# Design review: a minibinder against S100-A11

Target, protein S100-A11 from Clupeocephala: MESAINVLVAQFKTFASKDGSSHTLSKEEFQTLVVSQLPNLVKNASDPAVIDNLMSSLDENNDGELTFQEFWQLIGKLASTHGGFSQ

Starting binder, 92 residues: SLERRELIEFFAEELARVLRQGKARTARLMLPPIRIFAMEARRAGDRRAMRILRALLRRLLAVFLRHRRRNGGSPDIELAIAMTRSYIAALQ

Predicted complex (target, then binder):
């Protein structure tokens, strides 16, 4: 079971280390984070189509970037949909 | 540790940023994922995680209350305050 703390720490490191004008995750960064930190929450996360489908449901401006709030809502959806903590 | 405190402050600043943008519903929707992780920590007996998540929720409650004090309430803000208090109580 992936711990909630690992998710929070990974999120913190991603956003706290960026000093740019934008606090967003690219598709590639999101996929990397999910595969490395949340392997039990997203089945087949290595498949780009899985990541594409998840991001398209939340990406308001269709630029392939997730804001923190979009990222966080998506994490909650994944946790509730897959019963991910039992896997 | 200082890393936990920095994590809590990061979430609080993101919530405050969303609220400054006038996005009260978006701000409220940041809460359910925290509840999911908190209930899992409780089920697993992870007391350290429970303490961290409860501290986070208390900090976010302060952000919502400050916003209401400064800007007045709205249905989403009132619900967010109620949800946050309920989540904190569930972790007692």
């Amino acid at each position: 079971m992936e711990s909630a703390i690992n998710v929070l720490v990974a999120q913190f490191k991603t956003f706290a280390s960026k000093d740019g004008s934008s606090h967003t995750l690219s598709k590639e960064e999101f996929q990397t984070l999910v595969v490395s930190q949340l392997p039990n929450l997203v089945k087949n996360a290595s498949d780009p189509a899985v990541i594409d489908n998840l991001m398209s449901s939340l990406d308001e401006n269709n630029d392939g970037e997730l804001t923190f709030q979009e990222f966080w809502q998506l994490i909650g959806k994944l946790a509730s949909t897959h019963g991910g903590f039992s896997q | 540790s200082l890393e936990r405190r920095e994590l809590i402050e990061f979430f609080a600043e993101e919530l405050a940023r969303v609220l400054r943008q006038g996005k009260a519903r978006t701000a409220r929707l940041m809460l359910p994922p925290i509840r999911i992780f908190a209930m899992e920590a409780r089920r697993a007996g992870d007391r350290r995680a429970m303490r961290i998540l409860r501290a986070l929720l208390r900090r976010l409650l302060a952000v919502f209350l400050r916003h209401r004090r400064r800007n007045g309430g709205s249905p989403d803000i009132e619900l967010a305050i109620a949800m946050t208090r309920s989540y904190i109580a569930a972790l007692q």

The site was a largely helical, hydrophobic surface. Binder helix 1 laid Phe10 and Phe11 against an aromatic patch that included the target's Phe12, Phe68 and Trp72. Helix 2 surrounded that tryptophan with Met30, Pro33, Ile34 and Phe37, while helix 3 reached the target's Ile5.

Binding was never measured; every structure and outcome here came from computational prediction. Each variant carried mutations in the binder and was compared with the current lead, initially the starting design.

## The aromatic patch around target Trp72 and Phe12

When P33Y and F37W were introduced together, predicted binding became much looser. Binder Pro33 had rested on target Trp72 and Gly76, and binder Phe37 on target Ala4, Trp72, Ile75 and Phe85. The variant could not be placed reliably. Both replacements were larger, so crowding was plausible, but neither could be blamed individually.

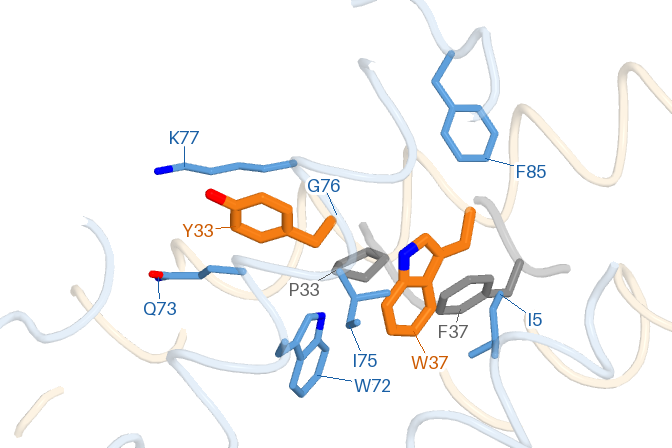
P33Y and F37W, with old side chains in gray, new ones in orange and target residues, including Trp72, Gly76 and Phe85, in blue. Only one of the repeated predictions is pictured each time, with dashes for its possible hydrogen bonds; the text goes by what most predictions agree on, which may be fewer bonds.

I'd call F10E with M30W a heavy loser for predicted binding. Binder Phe10 had touched target Phe12, Phe15 and Phe68, while binder Met30 lay against target Phe68 and Trp72, with a backbone hydrogen bond to the latter. No dependable complex emerged. A charge among aromatic rings, a bulky indole, or both could have been responsible.

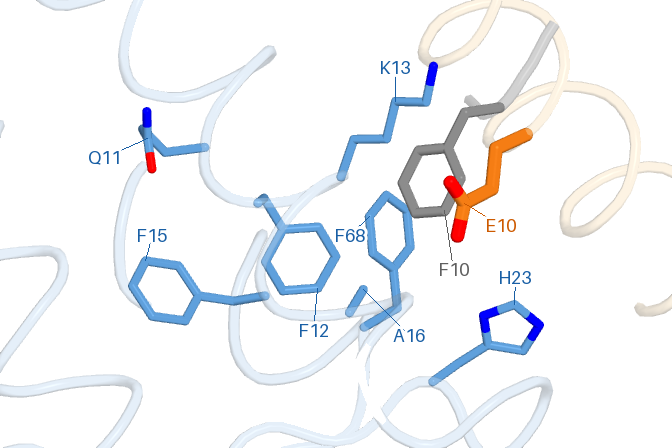
F10E beside target Phe12, Phe15 and Phe68.

The F10N mutation alone seemed to hurt modelled binding badly, leaving the binder's position uncertain. A small polar amide presumably could not replace a phenyl ring among the target's phenylalanines.

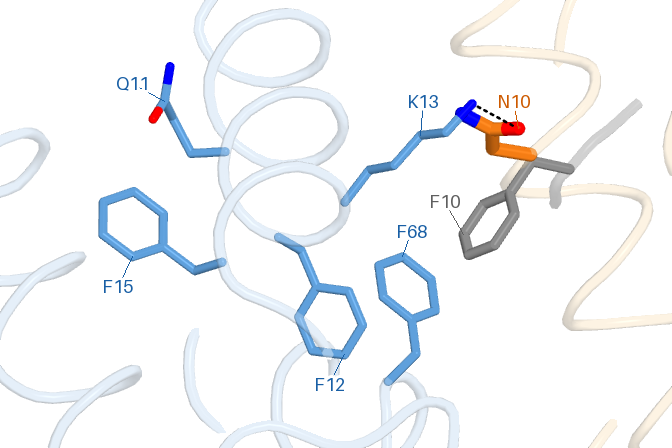
F10N with target Phe12, Lys13, Phe15 and Phe68.

## Helix 2 and the target's C-terminal end

With F37S and R43K introduced, the prediction was far weaker binding, and no trustworthy arrangement was found. Serine removed the ring that had spanned target Ala4, Trp72, Ile75 and Phe85, whereas binder Arg43 had only grazed target Phe85. The missing ring was the likelier cause, though this pair could not establish that.

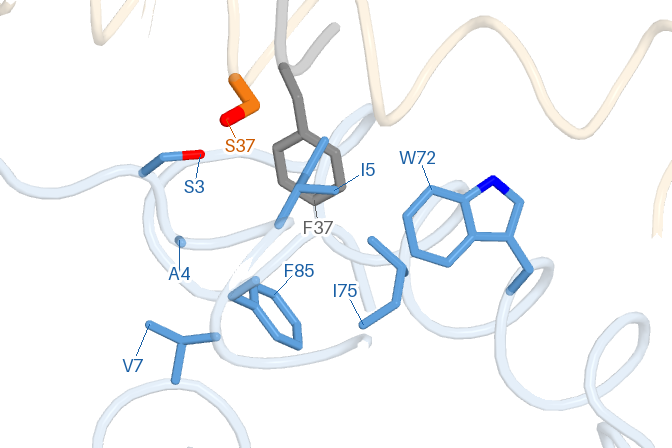
F37S near target Ala4, Trp72, Ile75 and Phe85.

I'd call I36L about neutral for predicted binding, and it was not kept. Leucine retained the contact with target Ala79 and exchanged Ser80 for Gly76 and Phe85, while binder Leu7 lost target Phe12. The two similarly sized side chains apparently offered comparable packing.

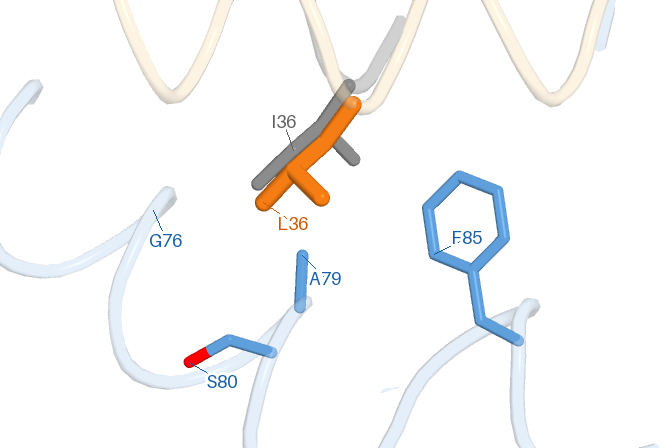
I36L alongside target Gly76, Ala79, Ser80 and Phe85.

## The aromatic patch and its margins

The L7N and L29E pair seemed to help predicted binding, and this variant became the current lead. Where binder Leu7 had touched target Phe12, asparagine met Val9 and hydrogen-bonded to Lys13. Binder Glu29 turned a marginal contact with target Gln73 into a hydrogen bond. The binder also shifted: its Phe10 gained target Val9 and Lys13, and its Phe37 gained target Ile5, which its Ala49 lost. Polar side chains plausibly suited these polar partners, but the credit belonged to the pair.

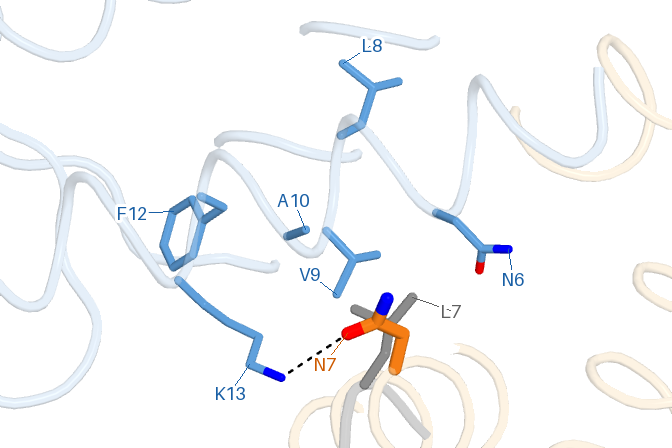
L7N near target Val9, Phe12 and Lys13.

Introducing F10I gave much looser predicted binding. Binder Phe10 had contacted target Val9, Phe12, Lys13, His23 and Phe68; with isoleucine, the binder had no reliable placement. Hydrophobicity alone appeared insufficient without a ring's reach and flat face.

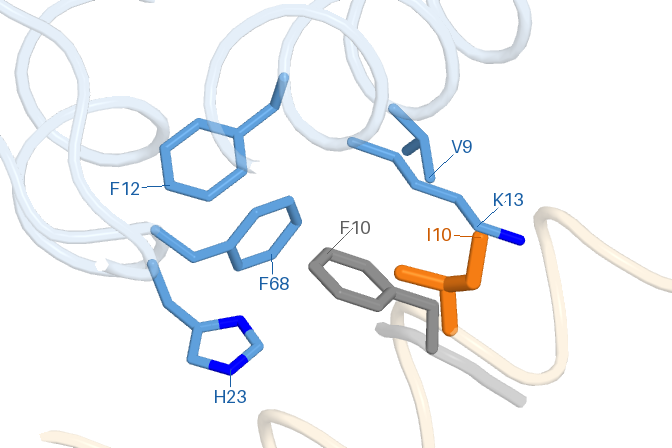
F10I among target Val9, Phe12, Lys13, His23 and Phe68.

I'd rate R43K alone as neutral for modelled binding, and the current lead stood. Lysine made no consistent contact, but arginine had only brushed target Phe85. Although tested on a newer background, this pointed to F37S as the damaging half of the earlier pair.

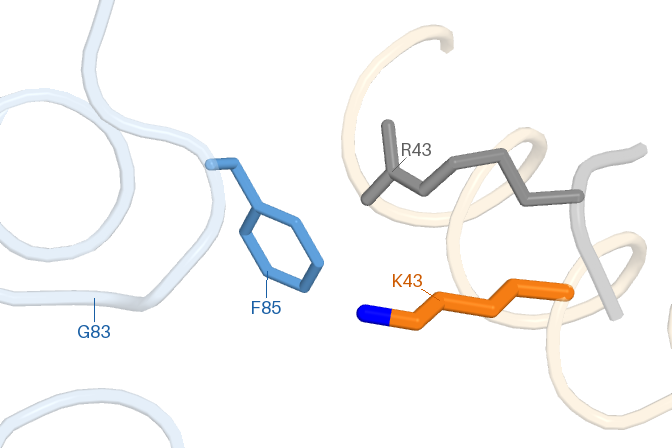
R43K near target Gly83 and Phe85.

## Along the target's first helix

The I52F mutation appeared to improve predicted binding and was carried forward. Binder Ile52 had no stable target contact in the current lead, whereas phenylalanine reached target Ile5 and Asn6. Binder Phe11 also gained target Ile5. The longer side chain probably filled a gap between the chains.

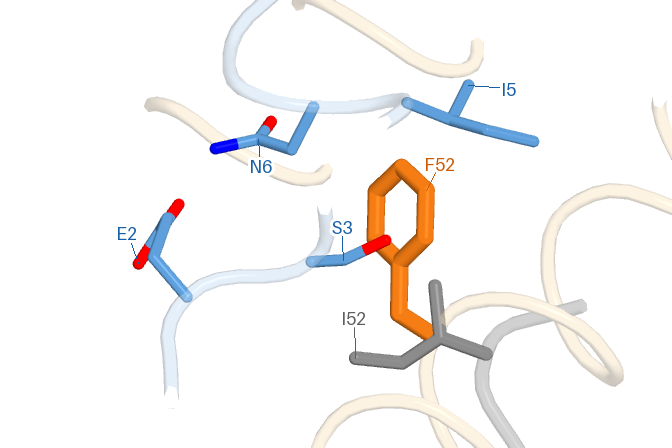
I52F with target Ser3, Ile5 and Asn6.

Once F11Y was introduced, predicted binding loosened. Tyrosine kept target Phe68 and Trp72 and added a hydrogen bond to Trp72, but lost Ile5. Binder Met30 also stopped packing against target Trp72. Accommodating the hydroxyl may have cost more in packing than the new bond returned.

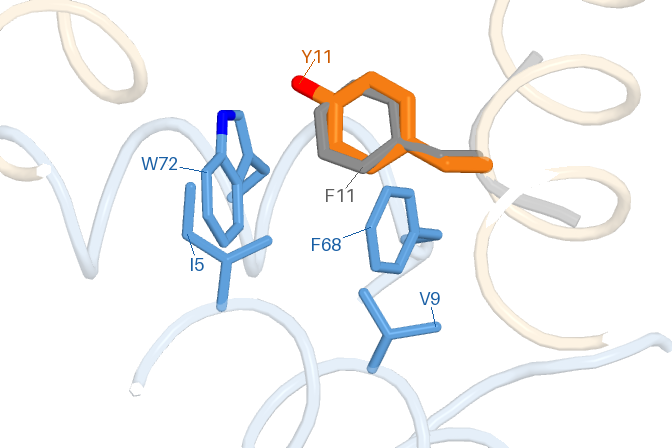
F11Y beside target Ile5, Phe68 and Trp72.

I'd call E6S with N7Y a major loser for computed binding. Binder position 6 only skimmed target Lys13 with either side chain. Binder Asn7, however, had hydrogen-bonded to target Asn6 and Lys13, and tyrosine offered only packing against Asn6, Val9 and Ala10. Binder Phe11 and Ile34 also lost target Ile5, although binder Phe37 gained target Leu8. The lost hydrogen bonds made N7Y the stronger suspect, but it was not tested alone.

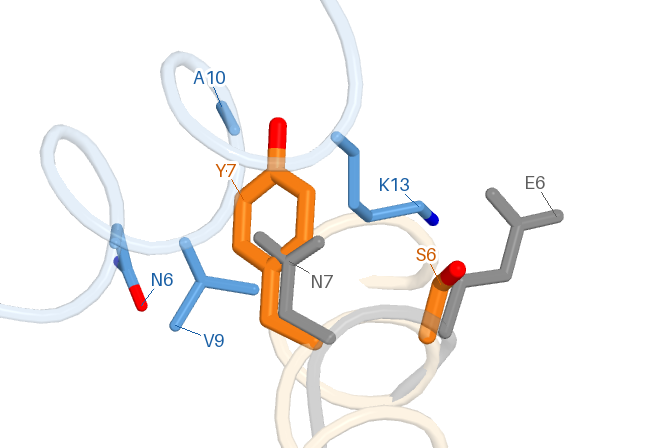
E6S and N7Y with target Asn6, Val9, Ala10 and Lys13.

The F10W mutation seemed to hurt predicted binding. Tryptophan retained target Val9, Phe12, Lys13 and Phe68, while binder Glu14 gained a hydrogen bond to target His23 and binder Phe37 gained target Phe85. These contacts did not explain the decline. It was milder than with asparagine or isoleucine, suggesting that another aromatic ring was a partial substitute.

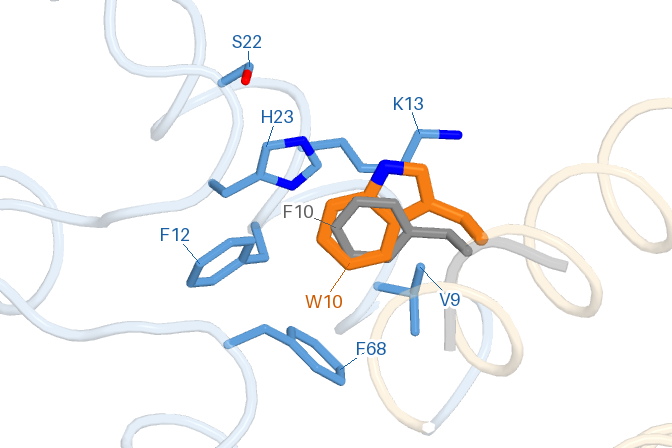
F10W among target Val9, Phe12, Lys13, His23 and Phe68.

## Helix 3 and the target's N-terminus

When L53D was introduced, the model gave tighter binding, and the variant became the current lead. Binder Leu53 had leaned on target Ile5; aspartate instead hydrogen-bonded to target Ser3, and binder Phe37 gained target Leu8. A short carboxylate plausibly suited the serine just ahead of the target's first helix.

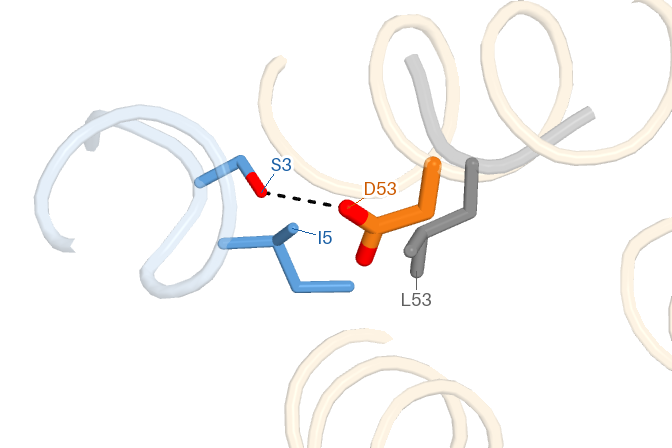
L53D beside target Ser3 and Ile5.

I'd judge M30W with R48F a severe loser for predicted binding. Binder Met30 had engaged target Phe68, Gln69 and Trp72, while binder Arg48 lightly touched target Met1 and Glu2. Neither new ring held a target contact, the binder moved, and its Thr26 lost target Gln69. Tryptophan may have been too bulky for the flexible methionine's place, but the two effects were not separated.

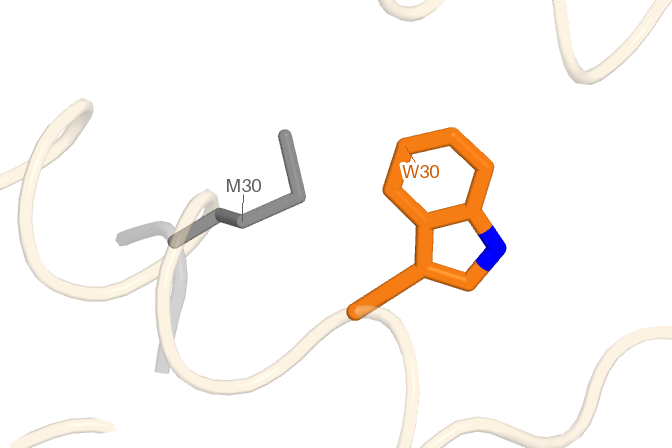
M30W, with the old binder superimposed on the new pose.

The R48I mutation alone seemed to do great harm to predicted binding, and no credible complex formed. The faint contacts of binder Arg48 with target Met1 and Glu2 did not account for this. Losing a positive charge near Glu2, or putting a β-branched residue in the helix, might have contributed.

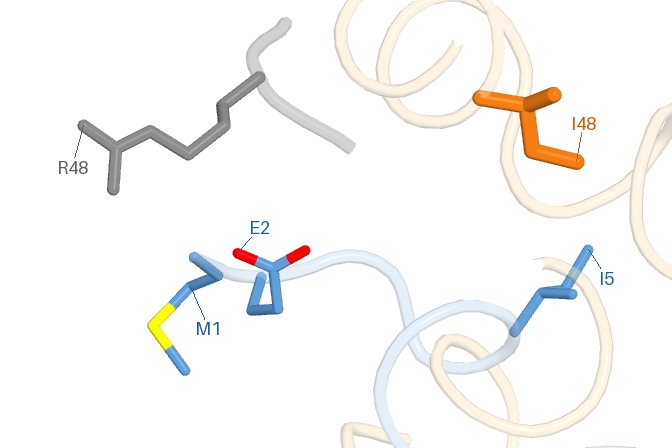
R48I, overlaid on the earlier design's pose, near target Met1, Glu2 and Ile5.

With E40M and R48P introduced, expected binding fell sharply, and the binder's placement was unresolved. Binder Glu40 had lain against target Phe85, and binder Arg48 at the fringe of target Met1 and Glu2. Proline may have disrupted helix 3, although every variant lacking Arg48 fared badly, and the effect of E40M remained unknown.

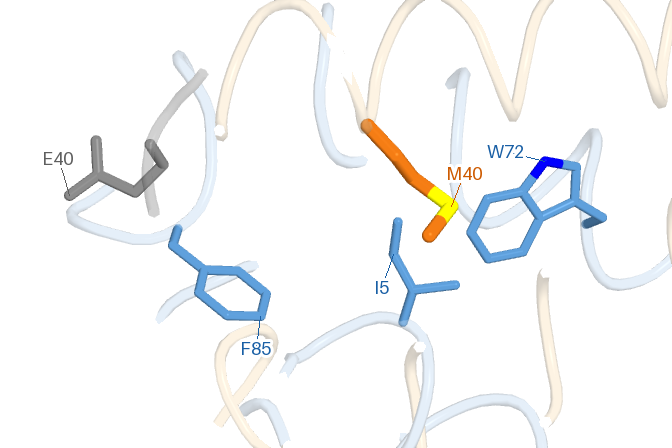
E40M, overlaid on the earlier design's pose, with target Ile5, Trp72 and Phe85.

I'd call F52N a big loser for modelled binding. The ring had covered target Ser3, Ile5 and Asn6, whereas asparagine reached only Glu2. Binder Ile34 and Phe37 lost target Ile5, and binder Met30 lost target Phe68. New helix 1 contacts with target Glu2 and Asn6 did not compensate, suggesting that the ring had helped seat the wider interface.

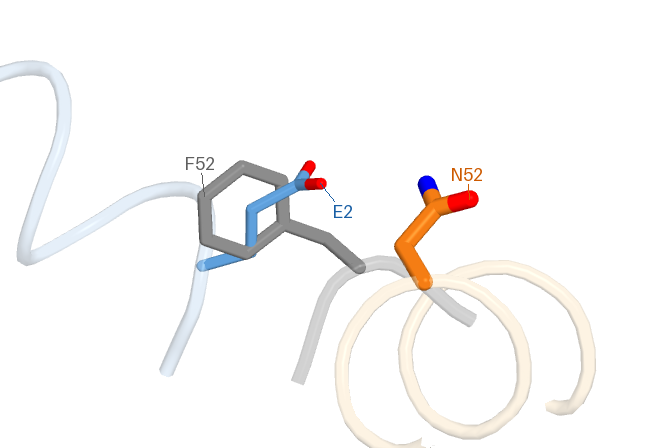
F52N near target Glu2, with the old binder superimposed on the new pose.

## The whole interface

The best design combined L7N, L29E, I52F and L53D, and its predicted binding was far better than that of the start.

Its sequence: SLERRENIEFFAEELARVLRQGKARTAREMLPPIRIFAMEARRAGDRRAMRFDRALLRRLLAVFLRHRRRNGGSPDIELAIAMTRSYIAALQ

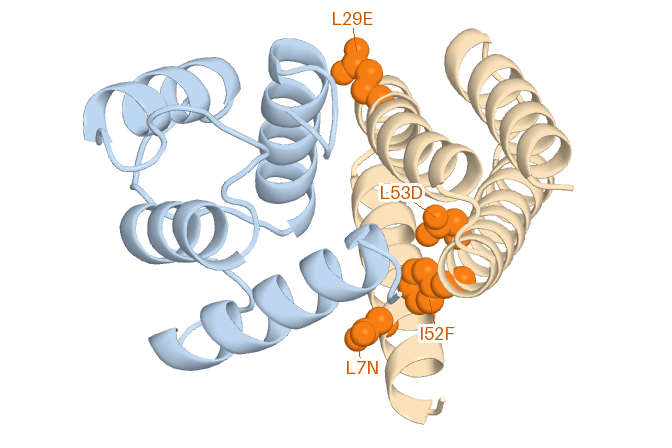
The final complex, with the target in pale blue, the binder in pale orange and side chains that differ from the start as orange spheres.

The predictions favored a hydrophobic core over target Ile5, Phe12, Phe68 and Trp72, carried by binder phenylalanines at positions 10, 11, 37 and 52. Single mutations supported positions 10, 11 and 52; the case for keeping binder Phe37, Met30 and Pro33 rested on pairs. Around that core, they favored hydrogen-bonding side chains: binder Asp53 for target Ser3 and, tested together, binder Asn7 and Glu29 for target Asn6, Lys13 and Gln73.

Binder positions 36 and 43 tolerated conservative swaps. The predictions argued against shrinking or enlarging the core phenylalanines, adding bulky rings beside target Trp72, and replacing binder Arg48, however marginal its contacts looked.